The target is a DUF465 domain-containing protein from an Acidobacteriota bacterium, possibly just one domain of it. Its binding site is a helical surface where hydrophobic side chains lie among charged and polar ones.

Target sequence: MAMSVLIGETEAREQLMASNEEFRRLAAEHQVYAEQLEKLTHRSHLSEEEKLQEITLKKKKLMLKDQMYSIVQRHRRQAEVQSR

Starting nanobody: QVQLQESGGGLVQPGGSLRLSCAASGFTISRNTMGWFRQAPGKEREFVAASDYGDDDANYADSVKGRFTISTDNAKNTVYLQMNSLNSGDTAVYYCAALSIILPRGQIRGFDFYWGQGTQVTVSS

A model of the two together, with the target as the first chain:
């Protein structure tokens, strides 16, 4: 049985950043949430509203990460098909 | 205009259960974070439970884990807090809260917070 070799995830992400506008928008939004969340994670005490902000930002960041991961894996499979 | 209306509070014996409801108007719960907070007499208001975009990946305060469950009914635009195995430490006014992110053109410009008026839960033998 011959082993298939997929492009690496780093290479796939670089290709998507260059070629896929939707992936770029997701990555930019993920960065916005990550930066806002970092402002909260260094505090010893969060207000009630900051607690809701932290929970919300963590969730939105995770959802974007999962969406981007799915796009990356689909891209890797498409690159394998084209190489045949 | 956004309004959050809690209901379902009352007097309950230790070990009992209650379900709180929070009906939202002017605000879509399925696209935003909903949460429950409580304030006991002489104490600061504290976090109880939260979910975002509905009921997935809910977060709970350690003091209520395993006993309280947050859930939503998107068709009724209502969030619930099921409270089981209640004890005297759960006596408080419970507040429904909501958060929207203000995100014009992909940048966070702020957060809108909405609070209900509260509903009293009293656990007494």
């Amino acid at each position: 049985m011959a082993m298939s070799v997929l492009i690496g995830e780093t290479e796939a992400r670089e290709q998507l950043m260059a070629s896929n506008e939707e992936f770029r928008r997701l990555a930019a939004e993920h960065q916005v949430y990550a930066e806002q969340l970092e402002k909260l994670t260094h505090r010893s005490h969060l207000s009630e509203e900051e607690k809701l902000q932290e929970i919300t930002l963590k969730k939105k960041k995770l959802m974007l990460k999962d969406q981007m991961y799915s796009i990356v894996q689909r891209h890797r499979r498409q690159a394998e098909v084209q190489s045949r | 205009q956004v309004q959050l209306q809690e209901s379902g509070g009352g007097l309950v014996q230790p070990g009992g259960s209650l379900r709180l409801s929070c009906a939202a108007s002017g605000f879509t719960i399925s696209r935003n974070t909903m949460g429950w907070f409580r304030q006991a007499p002489g104490k600061e208001r504290e976090f109880v439970a939260a979910s975002d975009y509905g009921d997935d990946d809910a977060n709970y305060a350690d003091s209520v884990k395993g006993r309280f469950t947050i859930s939503t009914d998107n068709a009724k635009n209502t969030v619930y807090l099921q409270m089981n195995s209640l004890n005297s430490g759960d006596t408080a006014v419970y507040y429904c809260a909501a958060l929207s992110i203000i995100l014009p053109r992909g940048q966070i410009r702020g957060f809108d917070f909405y609070w209900g008026q509260g509903t009293q839960v009293t656990v007494s033998s």

Residues are numbered sequentially along each chain, without an antibody numbering scheme. Every structure and binding outcome here is computed, and none has been measured. Each candidate mutates the binder and is compared with the incumbent, the best design so far.

Would I101Q/G106W make the binder better? In CDR3, I101 rests against target T56 and K60, while G106 grazes target V32.

Result: Probably not; predicted binding is worse, and no reliable pose emerges. Glutamine may weaken a hydrophobic contact, or tryptophan may crowd the loop.

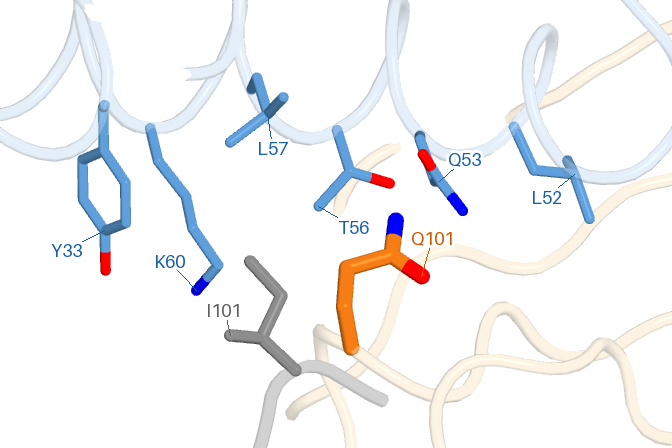
I101Q, overlaid on the earlier pose near target T56, L57 and K60, with the old side chain gray, the new one orange and target residues blue. Here and below, any dashes link polar atoms that lie close in one sampled model; the text counts only contacts that most of the models share.

What's the verdict on I101F/L103I? I101 meets target T56 and K60, and its CDR3 neighbour L103 lies against target Y33.

Result: Unfavourable, with weaker predicted binding and an uncertain pose. Both positions stay hydrophobic, so shape is the likelier problem, though either mutation could be responsible.

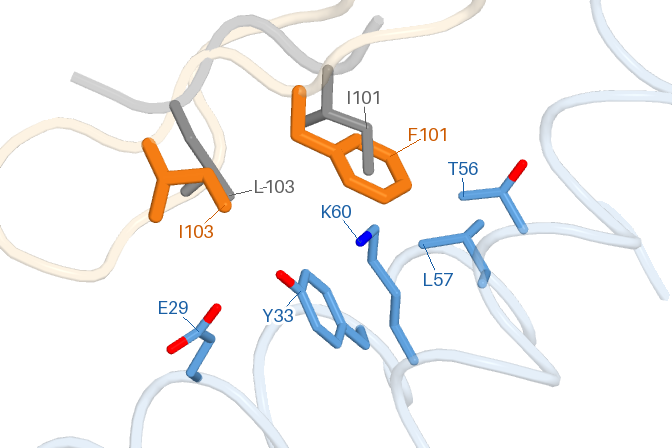
I101F/L103I near target Y33, T56 and K60.

Does A50V improve, impair or maintain binding? A50, in CDR2, touches target I55.

Result: It likely impairs it, and the model cannot place the binder confidently. Valine adds just two methyl groups, which suggests there is little spare room here.

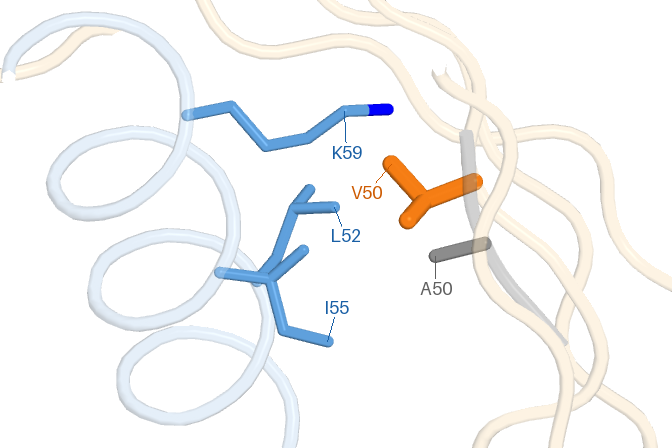
A50V beside target L52, I55 and K59.

Is I108R an improvement or a regression? I108, in CDR3, nestles against target V32, Y33 and Q36.

Result: A predicted regression, with no dependable pose. A long, charged arginine probably suits this largely nonpolar patch less well than isoleucine.

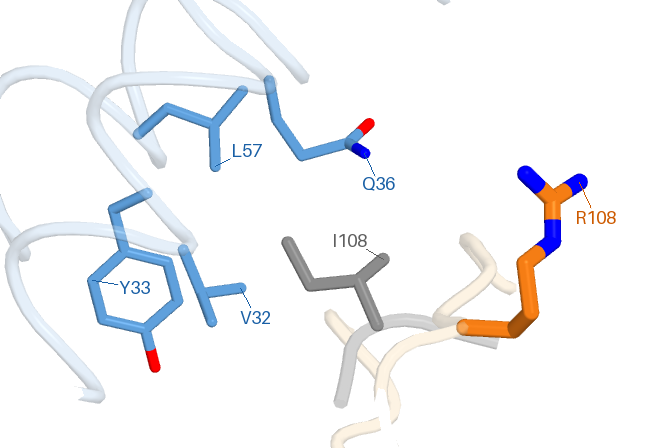
I108R, overlaid on the earlier pose near target V32, Y33 and Q36.

Would D57N/L99I make the binder better? D57, in CDR2, has no steady contact, while L99, in CDR3, sits against target L52, Q53 and T56.

Result: Probably not; predicted binding looks about the same, so the incumbent stays. I99 keeps leucine's partners and N57 finds none. Elsewhere, binder T33 gains packing against target T56, and binder F111 against target L57. Position 99 seems to tolerate either aliphatic shape.

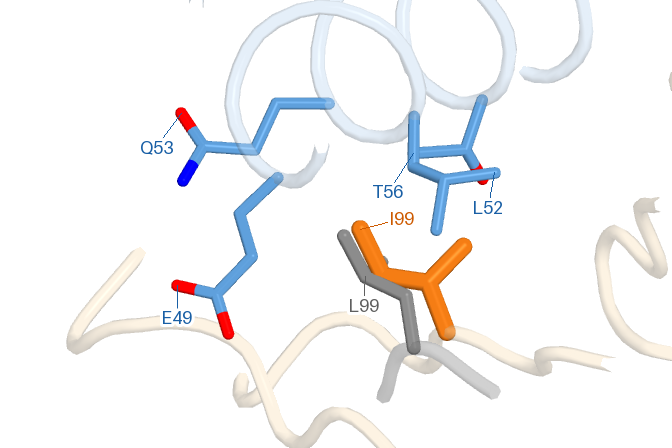
L99I among target L52, Q53 and T56.

What's the verdict on N59K/L103F? N59, in CDR2, only brushes target I55, and L103 contacts target Y33.

Result: Unfavourable, with weaker predicted binding and no settled pose. The added lysine might be repelled by lysines on the target, but its effect cannot be separated from the phenylalanine's.

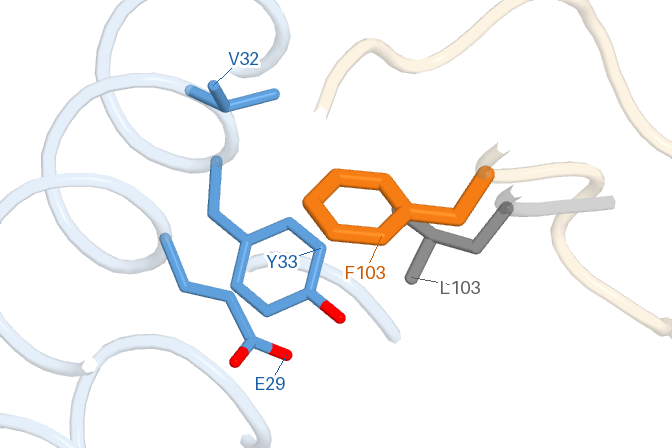
L103F near target E29, V32 and Y33.

Does D56F/F113G improve, impair or maintain binding? D56, in CDR2, makes no lasting contact, whereas F113, in CDR3, covers target E49, L52 and Q53.

Result: It likely impairs it, leaving the pose uncertain. Removing the ring at 113 plausibly costs packing, although exchanging an acid for a ring at 56 may also hurt.

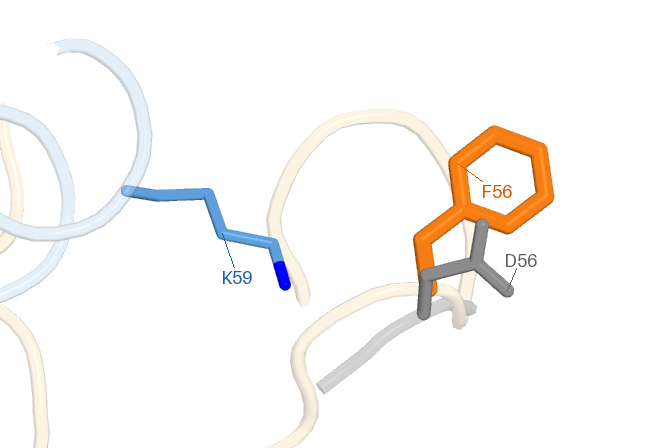
D56F, overlaid on the earlier pose near target K59.

Is D57Y/F111Y an improvement or a regression? D57 has no regular partner, and F111, in CDR3, leans on target Q53.

Result: A predicted regression, without a trustworthy pose. The hydroxyl added at 111 may be awkward to bury, or tyrosine may be too bulky at 57.

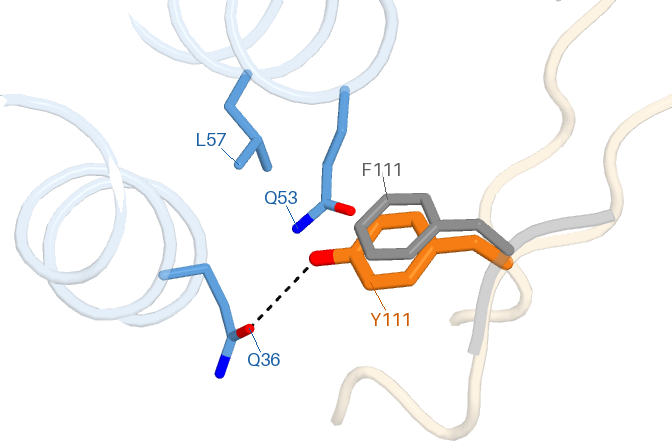
F111Y near target Q36, Q53 and L57.

Would D52F make the binder better? D52, in CDR2, lies against target K59.

Result: Probably, yes; predicted binding improves, and this candidate becomes the incumbent. F52 still meets target K59, and binder F111 gains target L57, while binder L103 loses target Y33 and binder F113 loses target Q53. These shifts alone do not explain the gain, but a ring may cover the hydrocarbon part of lysine better than aspartate does.

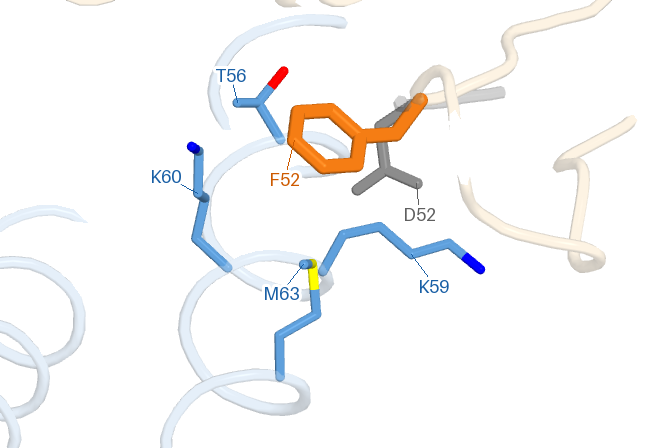
D52F beside target T56, K59, K60 and M63.

What's the verdict on N32Y/L103F? In the new incumbent, neither N32, in CDR1, nor L103 touches the target consistently.

Result: Favourable: predicted binding improves, and both mutations are kept. F103 spreads across target E29, V32 and Y33, while Y32 on the binder makes no steady contact. Target L57 now meets binder I101 instead of F111. The ring's reach is a plausible cause, though it is not tested alone. L103F fared worse alongside N59K and before D52F, so context appears to matter.

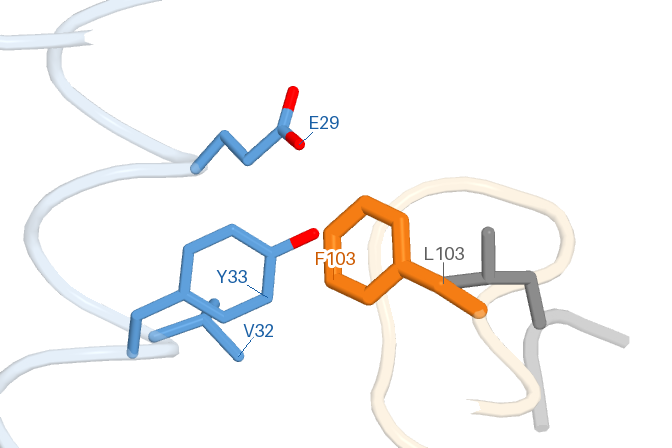
L103F beside target E29, V32 and Y33.

Does A50M/Y53D improve, impair or maintain binding? A50 touches target I55, and Y53, in CDR2, hydrogen-bonds to target K60.

Result: It likely impairs it severely, and no convincing pose remains. Methionine may overfill the space where valine already fared poorly, and the short aspartate may miss tyrosine's partner. Either or both could account for the drop.

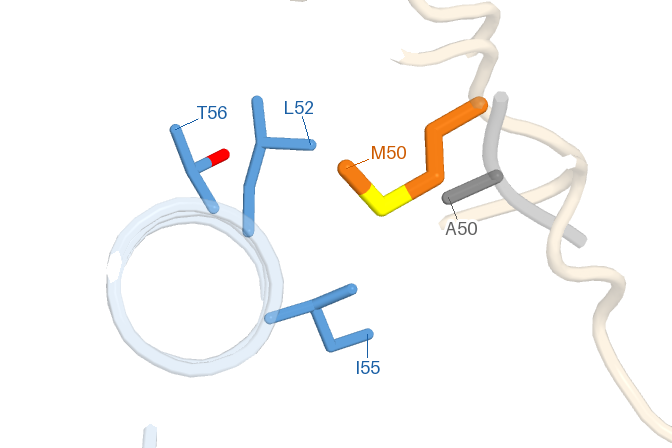
A50M near target L52, I55 and T56.

Is F52D/F103T an improvement or a regression? In the incumbent, F52 spans target T56, K59, K60 and M63, and F103 covers target E29, V32 and Y33.

Result: A predicted regression. D52 retains only target K59, and T103 only target Y33. The smaller, polar side chains cover less surface, which supports the value of the two rings without dividing the credit.

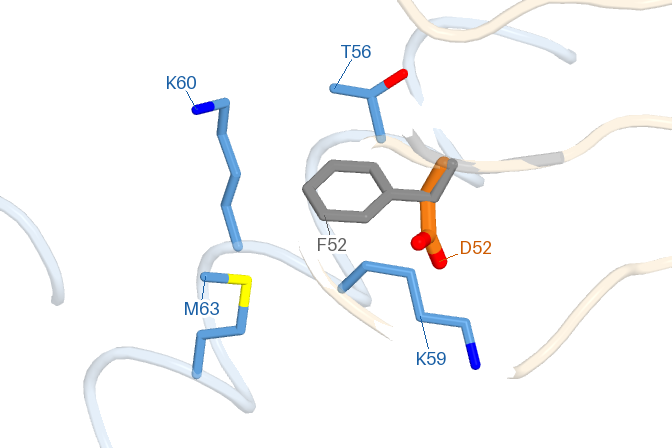
F52D beside target T56, K59, K60 and M63.

Would G106E make the binder better? G106 just skims target V32.

Result: Probably not; predicted binding looks essentially unchanged, and glycine stays. E106 makes only glancing contact with target R25, A28 and V32. It forms no steady salt bridge with the arginine, and probably remains mostly in solvent.

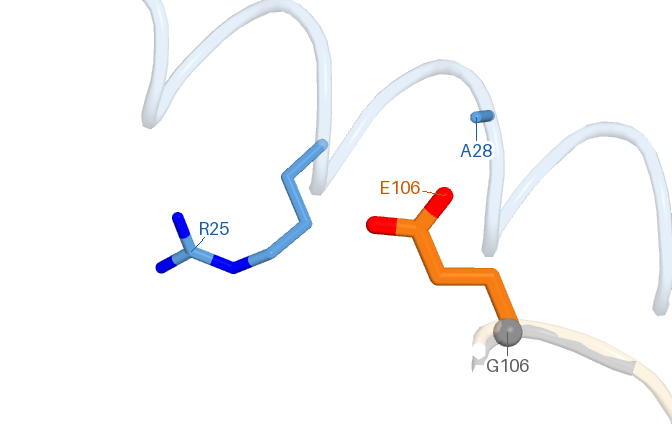
G106E near target R25 and A28.

What's the verdict on I101L/P104G? I101 now touches target Y33, T56, L57 and K60, while P104, also in CDR3, has no stable contact.

Result: Favourable: predicted binding improves, and this candidate takes over as incumbent. L101 keeps target Y33, L57 and K60 but drops T56, and G104 remains without a partner. No added contact explains the gain. Leucine may fit more comfortably, or glycine may let the loop relax.

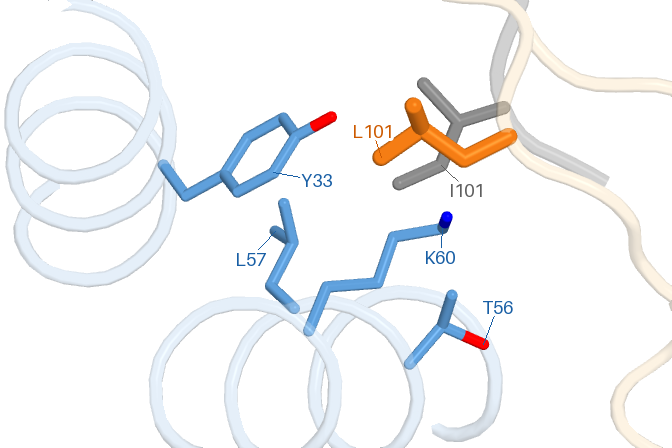
I101L among target Y33, T56, L57 and K60.

Does L101F improve, impair or maintain binding? L101 sits among target Y33, L57 and K60.

Result: It likely impairs it. F101 keeps target L57 but trades Y33 and K60 for Q53 and T56. The rigid ring seems unable to settle where leucine does, consistent with the earlier I101F/L103I result.

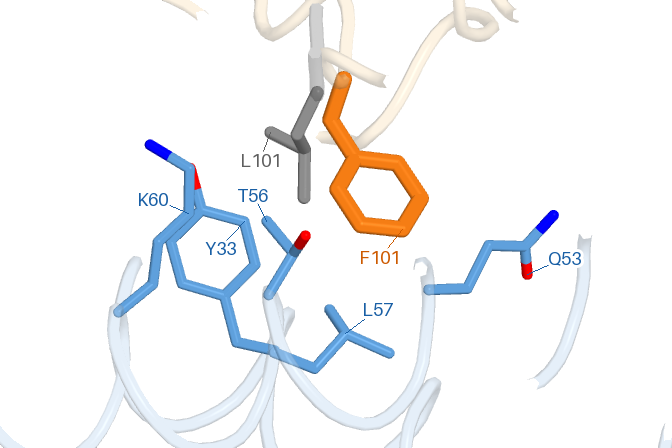
L101F among target Y33, Q53, T56, L57 and K60.

Is L101E an improvement or a regression? It replaces the same leucine, in contact with target Y33, L57 and K60.

Result: A large predicted regression. E101 touches and hydrogen-bonds to target Y33 but loses L57 and K60. The framework contacts also rearrange: binder F47 leaves target K51 and I55, and binder E46 and the F47 backbone engage target E48 in place of binder R45. Binder T33 picks up target L52. A charge in this hydrophobic spot probably unsettles the whole interface, at a cost the hydrogen bond cannot repay.

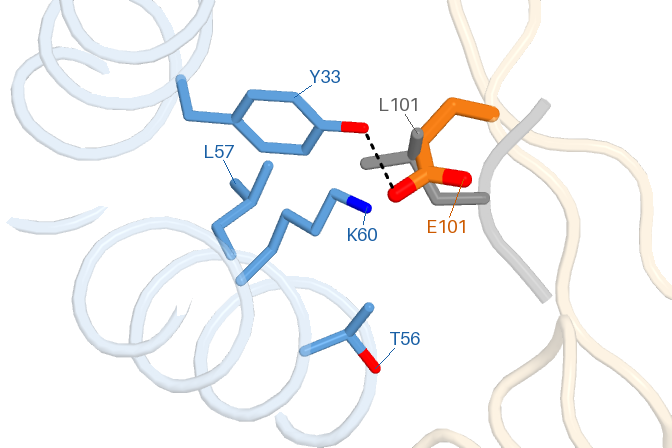
L101E near target Y33, T56, L57 and K60.

Would L99N make the binder better? L99 rests on target L52, Q53 and T56.

Result: Probably not; predicted binding looks worse. N99 keeps target L52 and hydrogen-bonds to T56, but loses Q53. Elsewhere, binder T33 gains target I55, binder F111 gains target L57, and binder R45 forms a salt bridge with target E48. Since isoleucine is tolerated here, nonpolar packing appears to matter more than the new polar bonds.

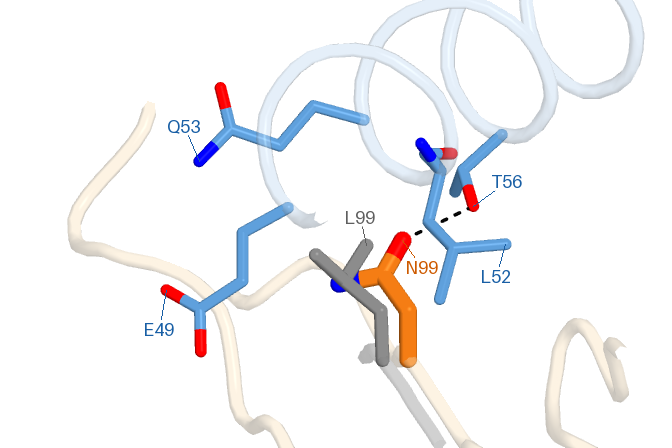
L99N among target L52, Q53 and T56.

The best design overall carries N32Y/D52F/I101L/L103F/P104G. It is predicted to bind far better than the starting nanobody, with a confidently modelled interface.

Final sequence: QVQLQESGGGLVQPGGSLRLSCAASGFTISRYTMGWFRQAPGKEREFVAASFYGDDDANYADSVKGRFTISTDNAKNTVYLQMNSLNSGDTAVYYCAALSLIFGRGQIRGFDFYWGQGTQVTVSS

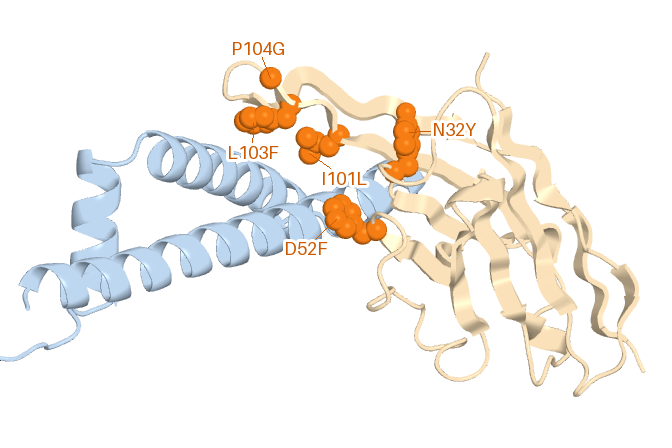
The final complex, with the target pale blue, the binder pale orange and the side chains that differ from the start as orange spheres.

What does this target want from a binder? The predictions favour hydrophobic side chains of well-matched size. In CDR3, that means leucine or isoleucine at 99 against target L52, Q53 and T56, and leucine at 101 against target Y33, L57 and K60. Binder F103 and I108 share the patch around target V32 and Y33, while binder F111 meets target Q53 and F113 meets target E49 and L52.

In CDR2, the predictions favour a small alanine at 50 and phenylalanine at 52, which covers target T56, K59, K60 and M63. Polar contacts surround this packing in the final model: binder T33 and Y53 hydrogen-bond to target T56 and K60 respectively, and binder D55 and D57 form salt bridges with target K59. Framework residues F37, R45, F47 and W115 cover target E48, K51, L52 and I55, though none was varied.

The predictions argue against extra bulk at binder position 50, a polar amide at 99, a ring or an acid at 101, and arginine at 108. Removing the rings at 53 or 113 also looks risky, although each was tried only alongside another mutation.